The nanobody covers a mostly helical face of its target, where greasy and aromatic side chains lie among many positively charged ones. The target is a MADF domain-containing protein from Obtectomera, and the sequence shown may be one domain of it. No one has measured binding here: every structure, contact and outcome below is computed by a structure prediction model.

Target sequence: MDKEDSIRLIQLYGSFKMLWDSKDPDHLNKSKREDCWRKISKEMKLPIPELKKKLDSLTGSYRREKSKQRKSNITGSGKDSFI

Starting nanobody, the first parent sequence: QVKLQQSGGGLVQPGGSLRLSCAASESIYLLLAMGWYRQAPGNQRELVATINVLGNTEYADSVKGRFTISRDNAKNTVYLQMNNLEPGDTAVYYCNLKVLRSLSDYYEYWGQGTQVTVSS

The two are predicted to dock like this:
């Protein structure tokens, strides 16, 4: 998966608010969440487990980059905020 | 690190218009959504409008048809065009970014706040 496909995956995932926003009324609806993943899988032409693994990899890389930047810049914030 | 700089608030008469801006210090690869929230004295912070990276928008019922959220990706900036302002729109307005942290979780970033006052 190249950078353009990774950006597309993030955009598609972000468009399904119920998958990432705990305040969404459908966040805990297993059937509707699976429907969202099927739509992403159809658009990306990749299996759902592979897409989840790729998102996990991308977010892990981002967290490592933020950790290095934070140490370098002497910044501090909680889990849910950055200055 | 991401910083959000807000501008565009102020004092306006009822029926007037304002445009709020919020510039992010850098482009964000894992951006999920941008949005505007507001908080009046004695109240909880409430959602005003959101826009995702595909351009889909959501609005609070109290502002539908009067407010428009938009973004300029080249400037890493989100806007809130506020028309037909009412005294009930008086609040501090905060911009917000949500950035994917892990599956089903995200980081939040908040701007410093911009006062909007609607008074004759």
């Amino acid at each position: 998966m190249d950078k353009e496909d990774s950006i597309r995956l993030i955009q598609l995932y972000g468009s399904f608010k119920m998958l990432w926003d705990s305040k969404d009324p459908d966040h805990l609806n297993k059937s509707k969440r699976e429907d969202c993943w099927r739509k992403i899988s159809k658009e990306m032409k990749l299996p759902i487990p592979e897409l989840k693994k790729k998102l996990d990899s991308l977010t892990g890389s981002y967290r490592r980059e933020k950790s290095k930047q934070r140490k370098s810049n002497i910044t501090g914030s909680g889990k849910d905020s950055f200055i | 690190q991401v910083k959000l700089q807000q501008s565009g608030g102020g004092l306006v008469q009822p029926g007037g218009s304002l445009r709020l801006s919020c510039a992010a210090s850098e482009s964000i690869y894992l951006l999920l959504a941008m949005g505007w929230y507001r908080q009046a004295p004695g109240n909880q912070r409430e959602l005003v409008a959101t826009i995702n990276v595909l351009g889909n928008t959501e609005y609070a019922d109290s502002v539908k048809g009067r407010f428009t959220i938009s973004r300029d990706n080249a400037k890493n900036t989100v806007y809130l065009q506020m028309n037909n302002l009412e005294p009930g729109d008086t609040a501090v307005y905060y911009c917000n970014l949500k950035v994917l942290r892990s599956l089903s979780d995200y980081y939040e970033y908040w701007g410093q706040g911009t006062q909007v006052t609607v008074s004759s």

Numbering simply runs along each chain. In the starting model, CDR1 of the binder lays Tyr29 and Leu30 against the target's Ile10 and Leu58, and Leu32 against its Trp20. CDR2 adds Val53 beside Gln11, Leu54 beside Ser15, and a salt bridge from Glu58 to Lys17. CDR3 does most of the work: Leu100 and Leu103 both touch Tyr13, Leu103 also reaches Trp37, Lys52 and Leu55, and Tyr106 and Tyr107 meet Trp20 and Tyr62 respectively.

## Mutant 1: serine 102 to arginine

The mutation changes serine 102 to arginine in CDR3, and predicted affinity rises. Ser102 only grazes the target's Thr59 and Arg63; Arg102 lies firmly against Arg63. Two like charges sit close together there, so attraction is not the explanation. The longer side chain's extra contact probably is. Arg102 enters the parent sequence.

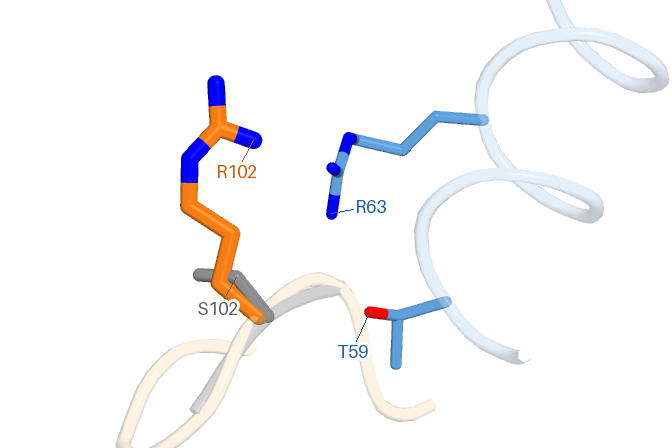
Serine 102 to arginine beside the target's Thr59 and Arg63; the old side chain is gray, the new one orange and the target's residues blue. Dashes in these pictures mark polar contacts in a single prediction; the text goes by what most predictions agree on, which may be fewer bonds.

## Mutant 2: leucines 30, 31, 100 and 103

This mutant combines leucine 30 to alanine, leucine 31 to phenylalanine, leucine 100 to threonine and leucine 103 to tyrosine. It is a far poorer predicted binder, and the parent stays. In the parent, Leu30 covers Ile10, Leu58, Thr59 and Tyr62, while Leu100 and Leu103 fill the area around Tyr13. The mutant has no reliable modelled placement, so its contacts cannot be read. Lost greasy surface at 30 and 100 may contribute, but the four mutations cannot be separated.

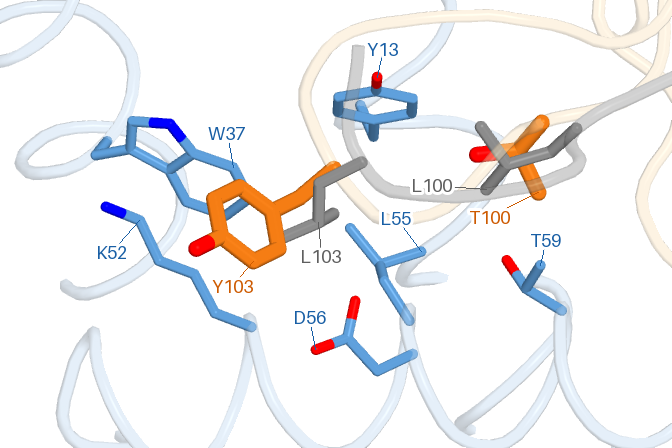
Leucine 103 to tyrosine and leucine 100 to threonine, near the target's Tyr13, Trp37, Lys52, Leu55, Asp56 and Thr59.

## Mutant 3: tyrosine 29, glutamate 58, leucine 100 and arginine 101

Here tyrosine 29 becomes leucine, glutamate 58 isoleucine, leucine 100 serine and arginine 101 glycine. The calculation strongly disfavors the set, which is dropped. The parent's Glu58 pairs with the target's Lys17, an attraction isoleucine cannot offer, and Leu100 gives Tyr13 and Thr59 a greasy partner that serine would replace poorly. Those losses are plausible causes, though the mutant's own pose is too uncertain to confirm them or to apportion blame.

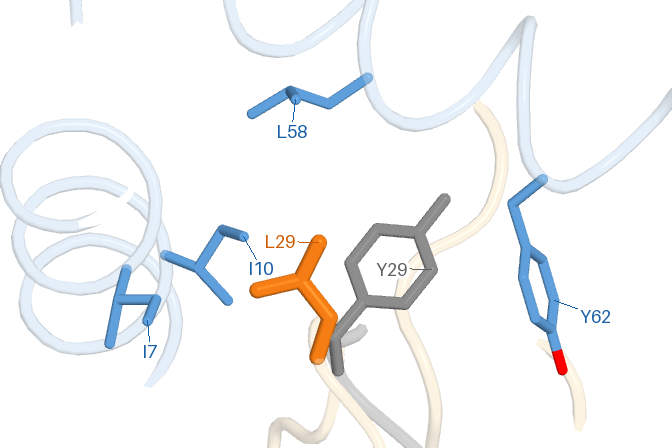
Tyrosine 29 to leucine, near the target's Ile7, Ile10, Leu58 and Tyr62.

## Mutant 4: tyrosine 29, leucines 31 and 100, and tyrosine 106

The mutations are tyrosine 29 to tryptophan, leucine 31 to alanine, leucine 100 to tyrosine and tyrosine 106 to glutamine. Together they are predicted to be very harmful, and the parent is kept. Trp29 and Tyr100 actually gain contacts, Tyr100 adding a hydrogen bond to Asp56. Against that, Gln106 has only a slight touch on Trp20, and the Glu58–Lys17 salt bridge disappears, as do backbone hydrogen bonds from Gln1 and Arg101. Larger side chains may have shifted the binder, at a cost their own contacts do not repay.

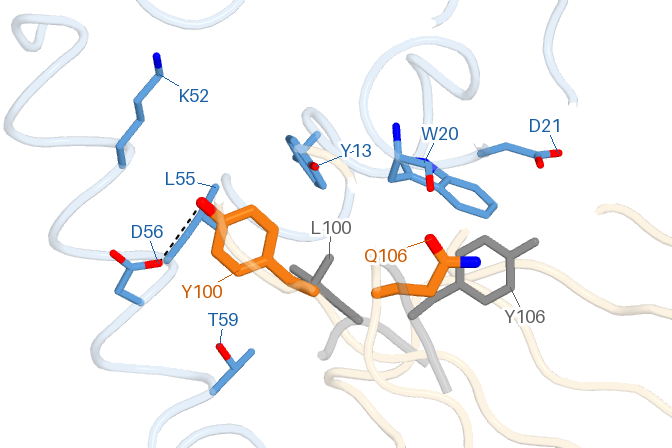
Leucine 100 to tyrosine and tyrosine 106 to glutamine, near the target's Tyr13, Trp20, Asp21, Lys52, Leu55, Asp56 and Thr59.

## Mutant 5: arginine 102 to aspartate

With arginine 102 changed to aspartate, the mutant is inferior by the score, and Arg102 remains. An acid facing the target's Arg63 might seem the natural choice. Yet Asp102 makes only light contact with Tyr13, Thr59 and Arg63, and neighboring Arg101 loses its packing against Arg63 too. Aspartate is probably too short to replace the surface that arginine covers.

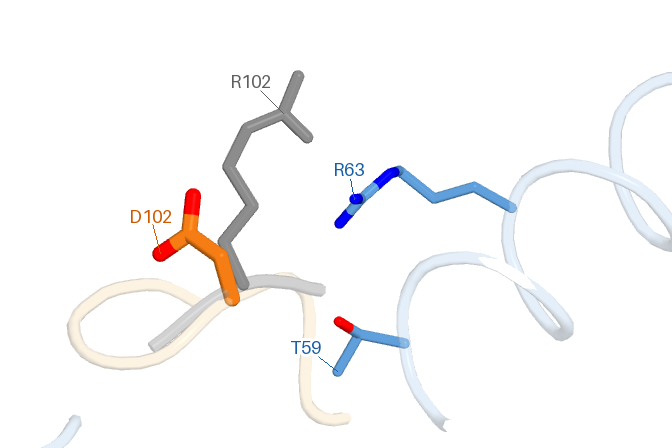
Arginine 102 to aspartate beside the target's Thr59 and Arg63.

## Mutant 6: leucine 31, alanine 33, arginine 102 and tyrosine 107

Leucine 31 to tryptophan, alanine 33 to tyrosine, arginine 102 to methionine and tyrosine 107 to tryptophan are made together, and predicted affinity falls sharply. The parent is unchanged. Tyr33 adds contact with Lys17, and Met102 still lies on Arg63. Trp31, however, finds no lasting partner, Trp107 gives up Lys66, and Glu58 no longer pairs with Lys17. Added bulk in CDR1 may disturb its surroundings; which mutation matters most is unknown.

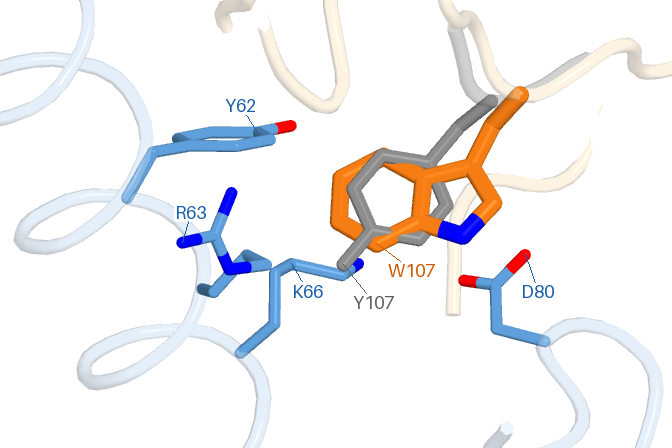
Tyrosine 107 to tryptophan, near the target's Tyr62, Arg63, Lys66 and Asp80.

## Mutant 7: tyrosine 29, arginine 101, serine 104 and tyrosine 107

This set is tyrosine 29 to phenylalanine, arginine 101 to glutamate, serine 104 to glycine and tyrosine 107 to glutamate. It is a better predicted binder, and all four mutations join the parent sequence. Glu101 keeps the contact and backbone hydrogen bond to Arg63, and Glu107 forms a salt bridge with Lys66. Gly104 keeps its backbone hydrogen bond to Tyr13 but loses the serine side chain's bonds to Leu19 and Arg33. Negative charge opposite a positive patch is a likely benefit, though no single mutation can claim the gain.

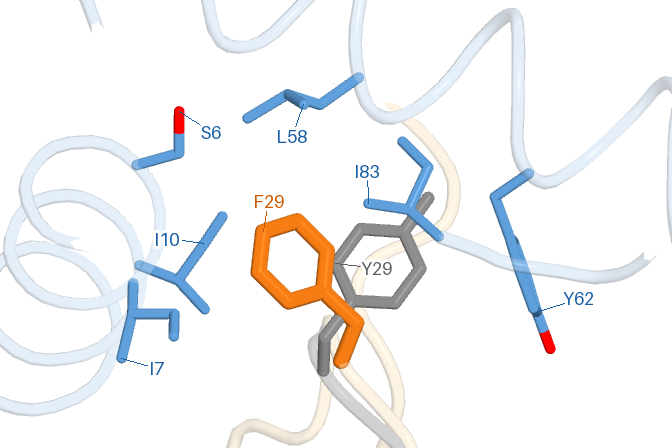
Tyrosine 29 to phenylalanine, near the target's Ser6, Ile7, Ile10, Leu58, Tyr62 and Ile83.

## Mutant 8: phenylalanine 29, leucines 32 and 100, and glycine 104

Phenylalanine 29 to isoleucine, leucine 32 to tryptophan, leucine 100 to asparagine and glycine 104 to tyrosine form the next mutant, far inferior by the score. None is kept. The parent's Leu32 nestles against Tyr13 and Trp20, and Leu100 against Tyr13 and Thr59. Polar asparagine suits such greasy company badly, which may be part of the problem. The new pose is unreliable, and the effects remain entangled.

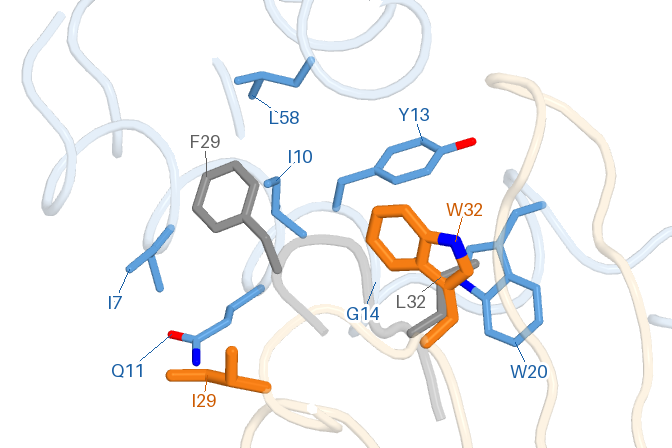
Leucine 32 to tryptophan and phenylalanine 29 to isoleucine, near the target's Ile7, Ile10, Gln11, Tyr13, Gly14, Trp20 and Leu58.

## Mutant 9: glutamate 101, arginine 102, tyrosine 106 and glutamate 107

Four CDR3 mutations are combined: glutamate 101 to aspartate, arginine 102 to valine, tyrosine 106 to methionine and glutamate 107 to aspartate. The result is a much poorer predicted binder, so the parent stands. Both aspartates preserve charge but are shorter than glutamate, and valine is shorter than arginine. Reduced reach toward Arg63 and Lys66 is a reasonable suspicion, but the model gives no trustworthy pose in which to check it.

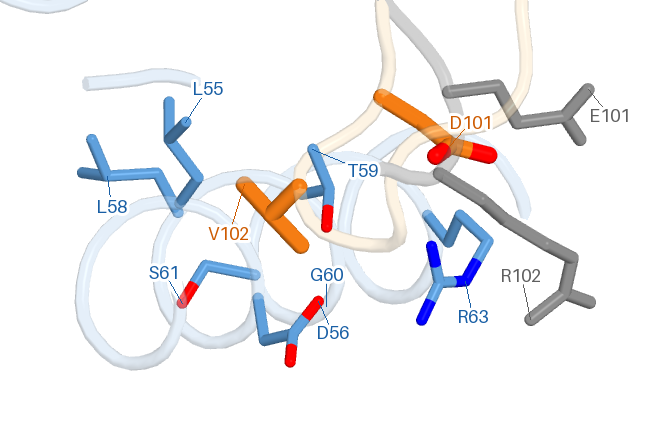
Arginine 102 to valine and glutamate 101 to aspartate, laid onto the earlier design's pose, near the target's Leu55, Asp56, Leu58, Thr59, Gly60, Ser61 and Arg63.

## Mutant 10: asparagine 56 to glutamine

Asparagine 56 to glutamine, in CDR2, is predicted to be harmless but no improvement, and Asn56 stays. Asn56 has no lasting contact with the target; the slightly longer Gln56 merely brushes Ser15. So little interaction before and after fits the absence of a clear effect.

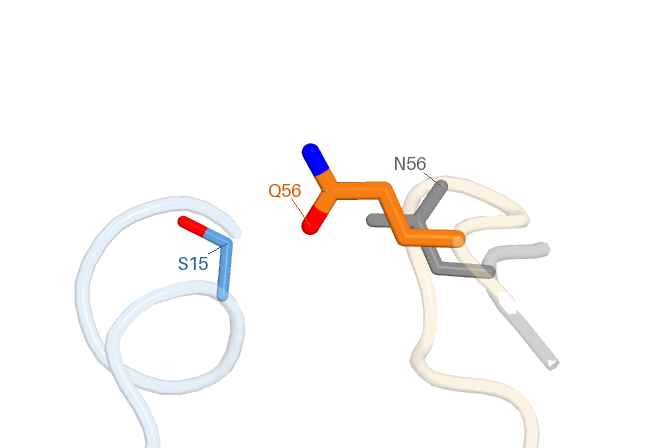
Asparagine 56 to glutamine beside the target's Ser15.

## Mutant 11: glycine 104 to leucine

Glycine 104 to leucine, tested alone, sends predicted affinity down steeply, and the glycine is retained. Leu104 keeps the backbone hydrogen bond to Tyr13 and even adds contact with Arg33, so the listed contacts do not reveal the damage. Perhaps this tight spot tolerates a bulky side chain poorly.

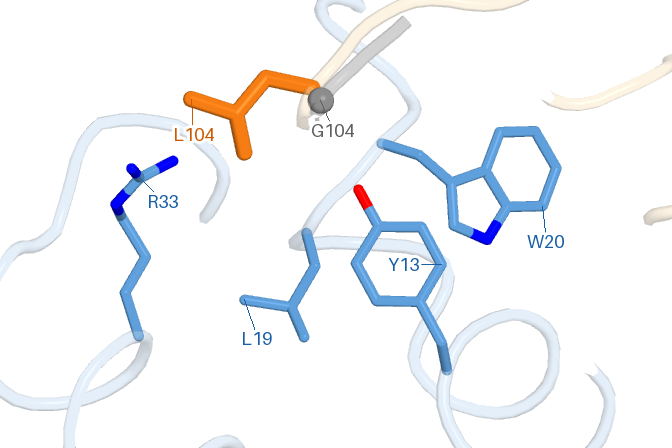
Glycine 104 to leucine, near the target's Tyr13, Leu19, Trp20 and Arg33.

## Mutant 12: leucine 31, glutamate 101, arginine 102 and glutamate 107

In this mutant, leucine 31 becomes isoleucine, glutamate 101 arginine, arginine 102 serine and glutamate 107 isoleucine. The calculation disfavors it, and the parent remains. Ile31 grazes Ile10 just as leucine did. Arg101 and Ser102 have only light contacts, and Ile107 has none that lasts. The binder's Glu26 now pairs with Lys66, but two acids near the target's positive patch are gone, a probable part of the shared loss.

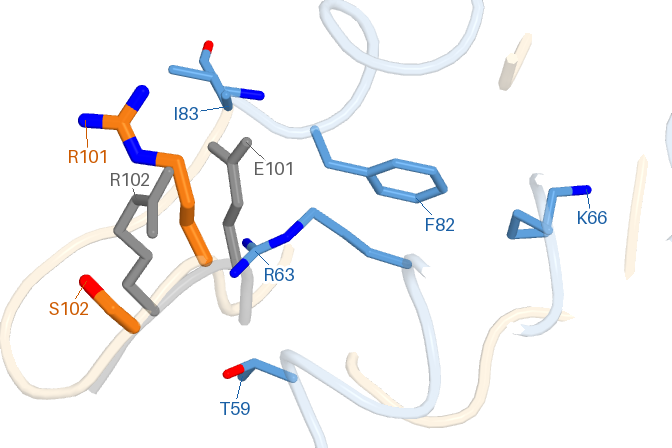
Glutamate 101 to arginine and arginine 102 to serine, near the target's Thr59, Arg63, Lys66, Phe82 and Ile83.

## Mutant 13: valine 53 and leucine 103

Valine 53 to glycine in CDR2 and leucine 103 to isoleucine in CDR3 make a pair that is superior by the score; both enter the parent. Gly53 trades side-chain packing on Gln11 for a backbone hydrogen bond to it. Ile103 stays on Lys52 and Leu55 but leaves Tyr13 and Trp37. Fewer contacts with a better outcome is not something this list explains, and the two contributions are not separated.

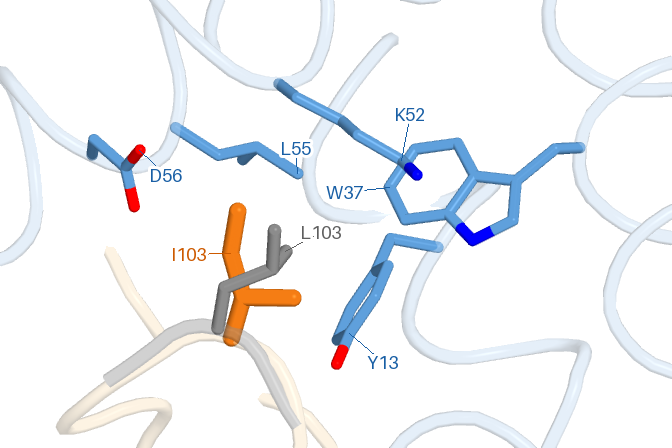
Leucine 103 to isoleucine, near the target's Tyr13, Trp37, Lys52, Leu55 and Asp56.

## Mutant 14: leucine 100 to methionine

Leucine 100 to methionine leaves the prediction essentially level, and leucine is kept. Met100 holds on to Tyr13 and Thr59 and also reaches Leu55. One flexible, greasy side chain replaces another of similar size, which probably explains the near tie.

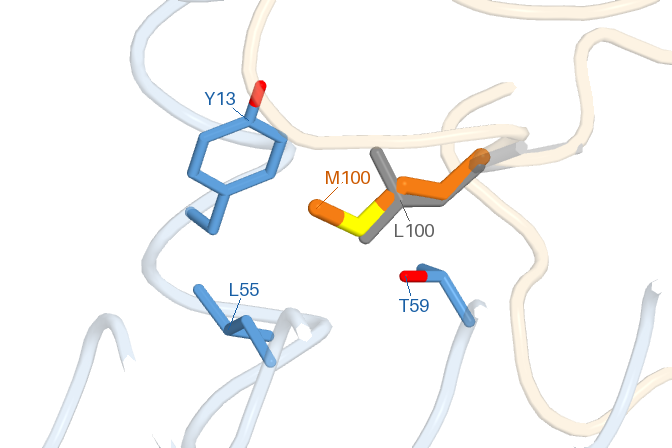
Leucine 100 to methionine, near the target's Tyr13, Leu55 and Thr59.

## Mutant 15: phenylalanine 29 and leucine 32

Phenylalanine 29 to methionine and leucine 32 to methionine, both in CDR1, produce no clear change in predicted affinity. The parent is not replaced. Met29 retains Lys3 but loses Ile7, Ile10 and Leu58, whereas Met32 keeps Tyr13 and Trp20 and adds Gly14. Both positions stay greasy, which may soften the effect, though opposing contributions could also cancel.

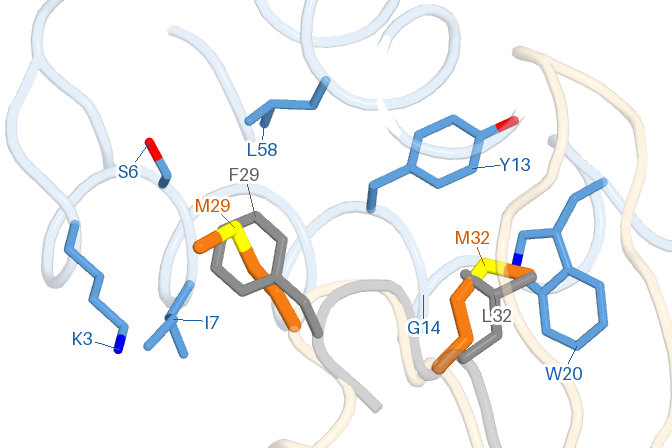
Phenylalanine 29 and leucine 32 to methionine, near the target's Lys3, Ser6, Ile7, Tyr13, Gly14, Trp20 and Leu58.

## Mutant 16: glutamate 108 to aspartate

Glutamate 108 to aspartate is neutral by the calculation, so Glu108 stays. Neither side chain has a steady contact with the target, and both carry the same negative charge. A small change in length away from the interface would be expected to matter little.

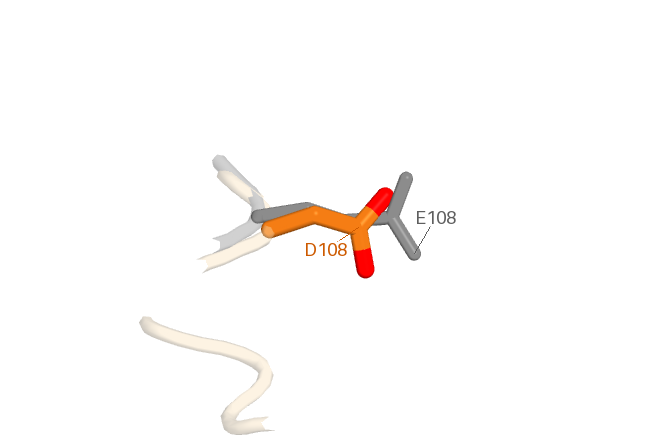
Glutamate 108 to aspartate, with no target residue close enough to be drawn.

## Mutant 17: leucine 32 to threonine

Leucine 32 to threonine gives a poorer predicted binder, and leucine remains. Thr32 still touches Trp20 and gains Gly14, but loses Tyr13. Nearby, Leu100 shifts from Thr59 to Trp20, and Tyr109 loses its hydrogen bond to Tyr62. Threonine's smaller, more polar side chain is probably a weaker match for these aromatic neighbors.

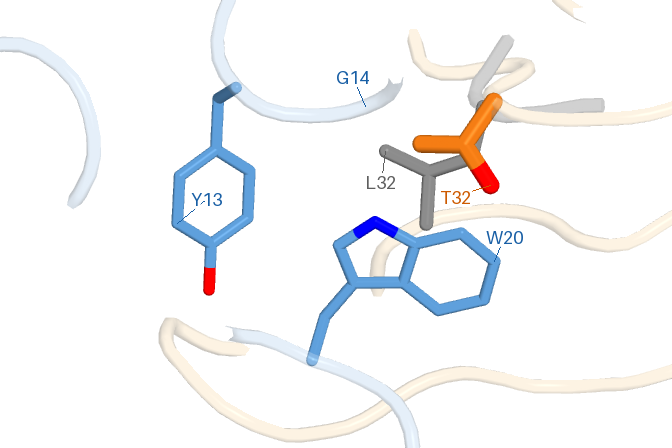
Leucine 32 to threonine, near the target's Tyr13, Gly14 and Trp20.

## The best design and what this target wants

The best design is the parent sequence set by mutant 13, predicted to be far better than the start. It carries Phe29, Gly53, Glu101, Arg102, Ile103, Gly104 and Glu107.

Final nanobody: QVKLQQSGGGLVQPGGSLRLSCAASESIFLLLAMGWYRQAPGNQRELVATINGLGNTEYADSVKGRFTISRDNAKNTVYLQMNNLEPGDTAVYYCNLKVLERIGDYEEYWGQGTQVTVSS

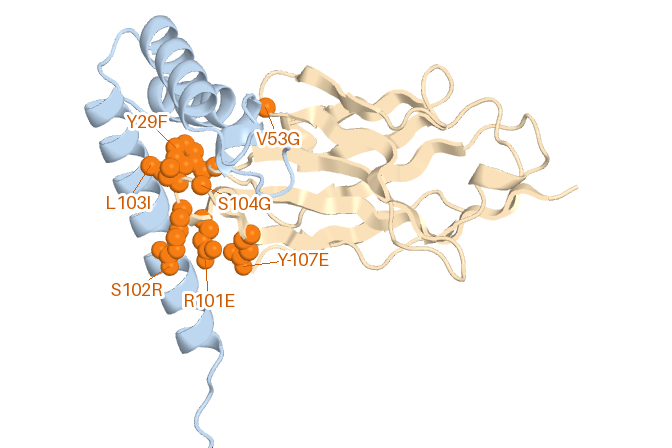
The whole final complex, target pale blue and binder pale orange, with the side chains that differ from the start as orange spheres.

The predictions favor a greasy core flanked by well-placed charge. At binder position 100, leucine or methionine suits Tyr13 and Thr59; every set with a polar residue or tyrosine there fares far worse, though always alongside other mutations. Position 32 also favors a greasy side chain against Tyr13 and Trp20, with threonine alone inferior. Position 29 accepts phenylalanine, and perhaps methionine.

Around the target's Arg63 and Lys66, glutamates at 101 and 107 are favored as part of a group. Arginine at 102 is the instructive exception: it beats both serine and aspartate in single mutations, so reach can matter more than matching charge. Keeping Glu58 opposite Lys17 looks prudent, since the salt bridge is absent from several poor mutants, but no mutation tests it alone.

Position 104 favors glycine, and leucine there is clearly disfavored. Glycine 53 and isoleucine 103 are supported only as a pair. Positions 56 and 108 offer little leverage in the small changes tried. Above all, the predictions advise against polar residues in the greasy core and against adding bulk merely to collect contacts.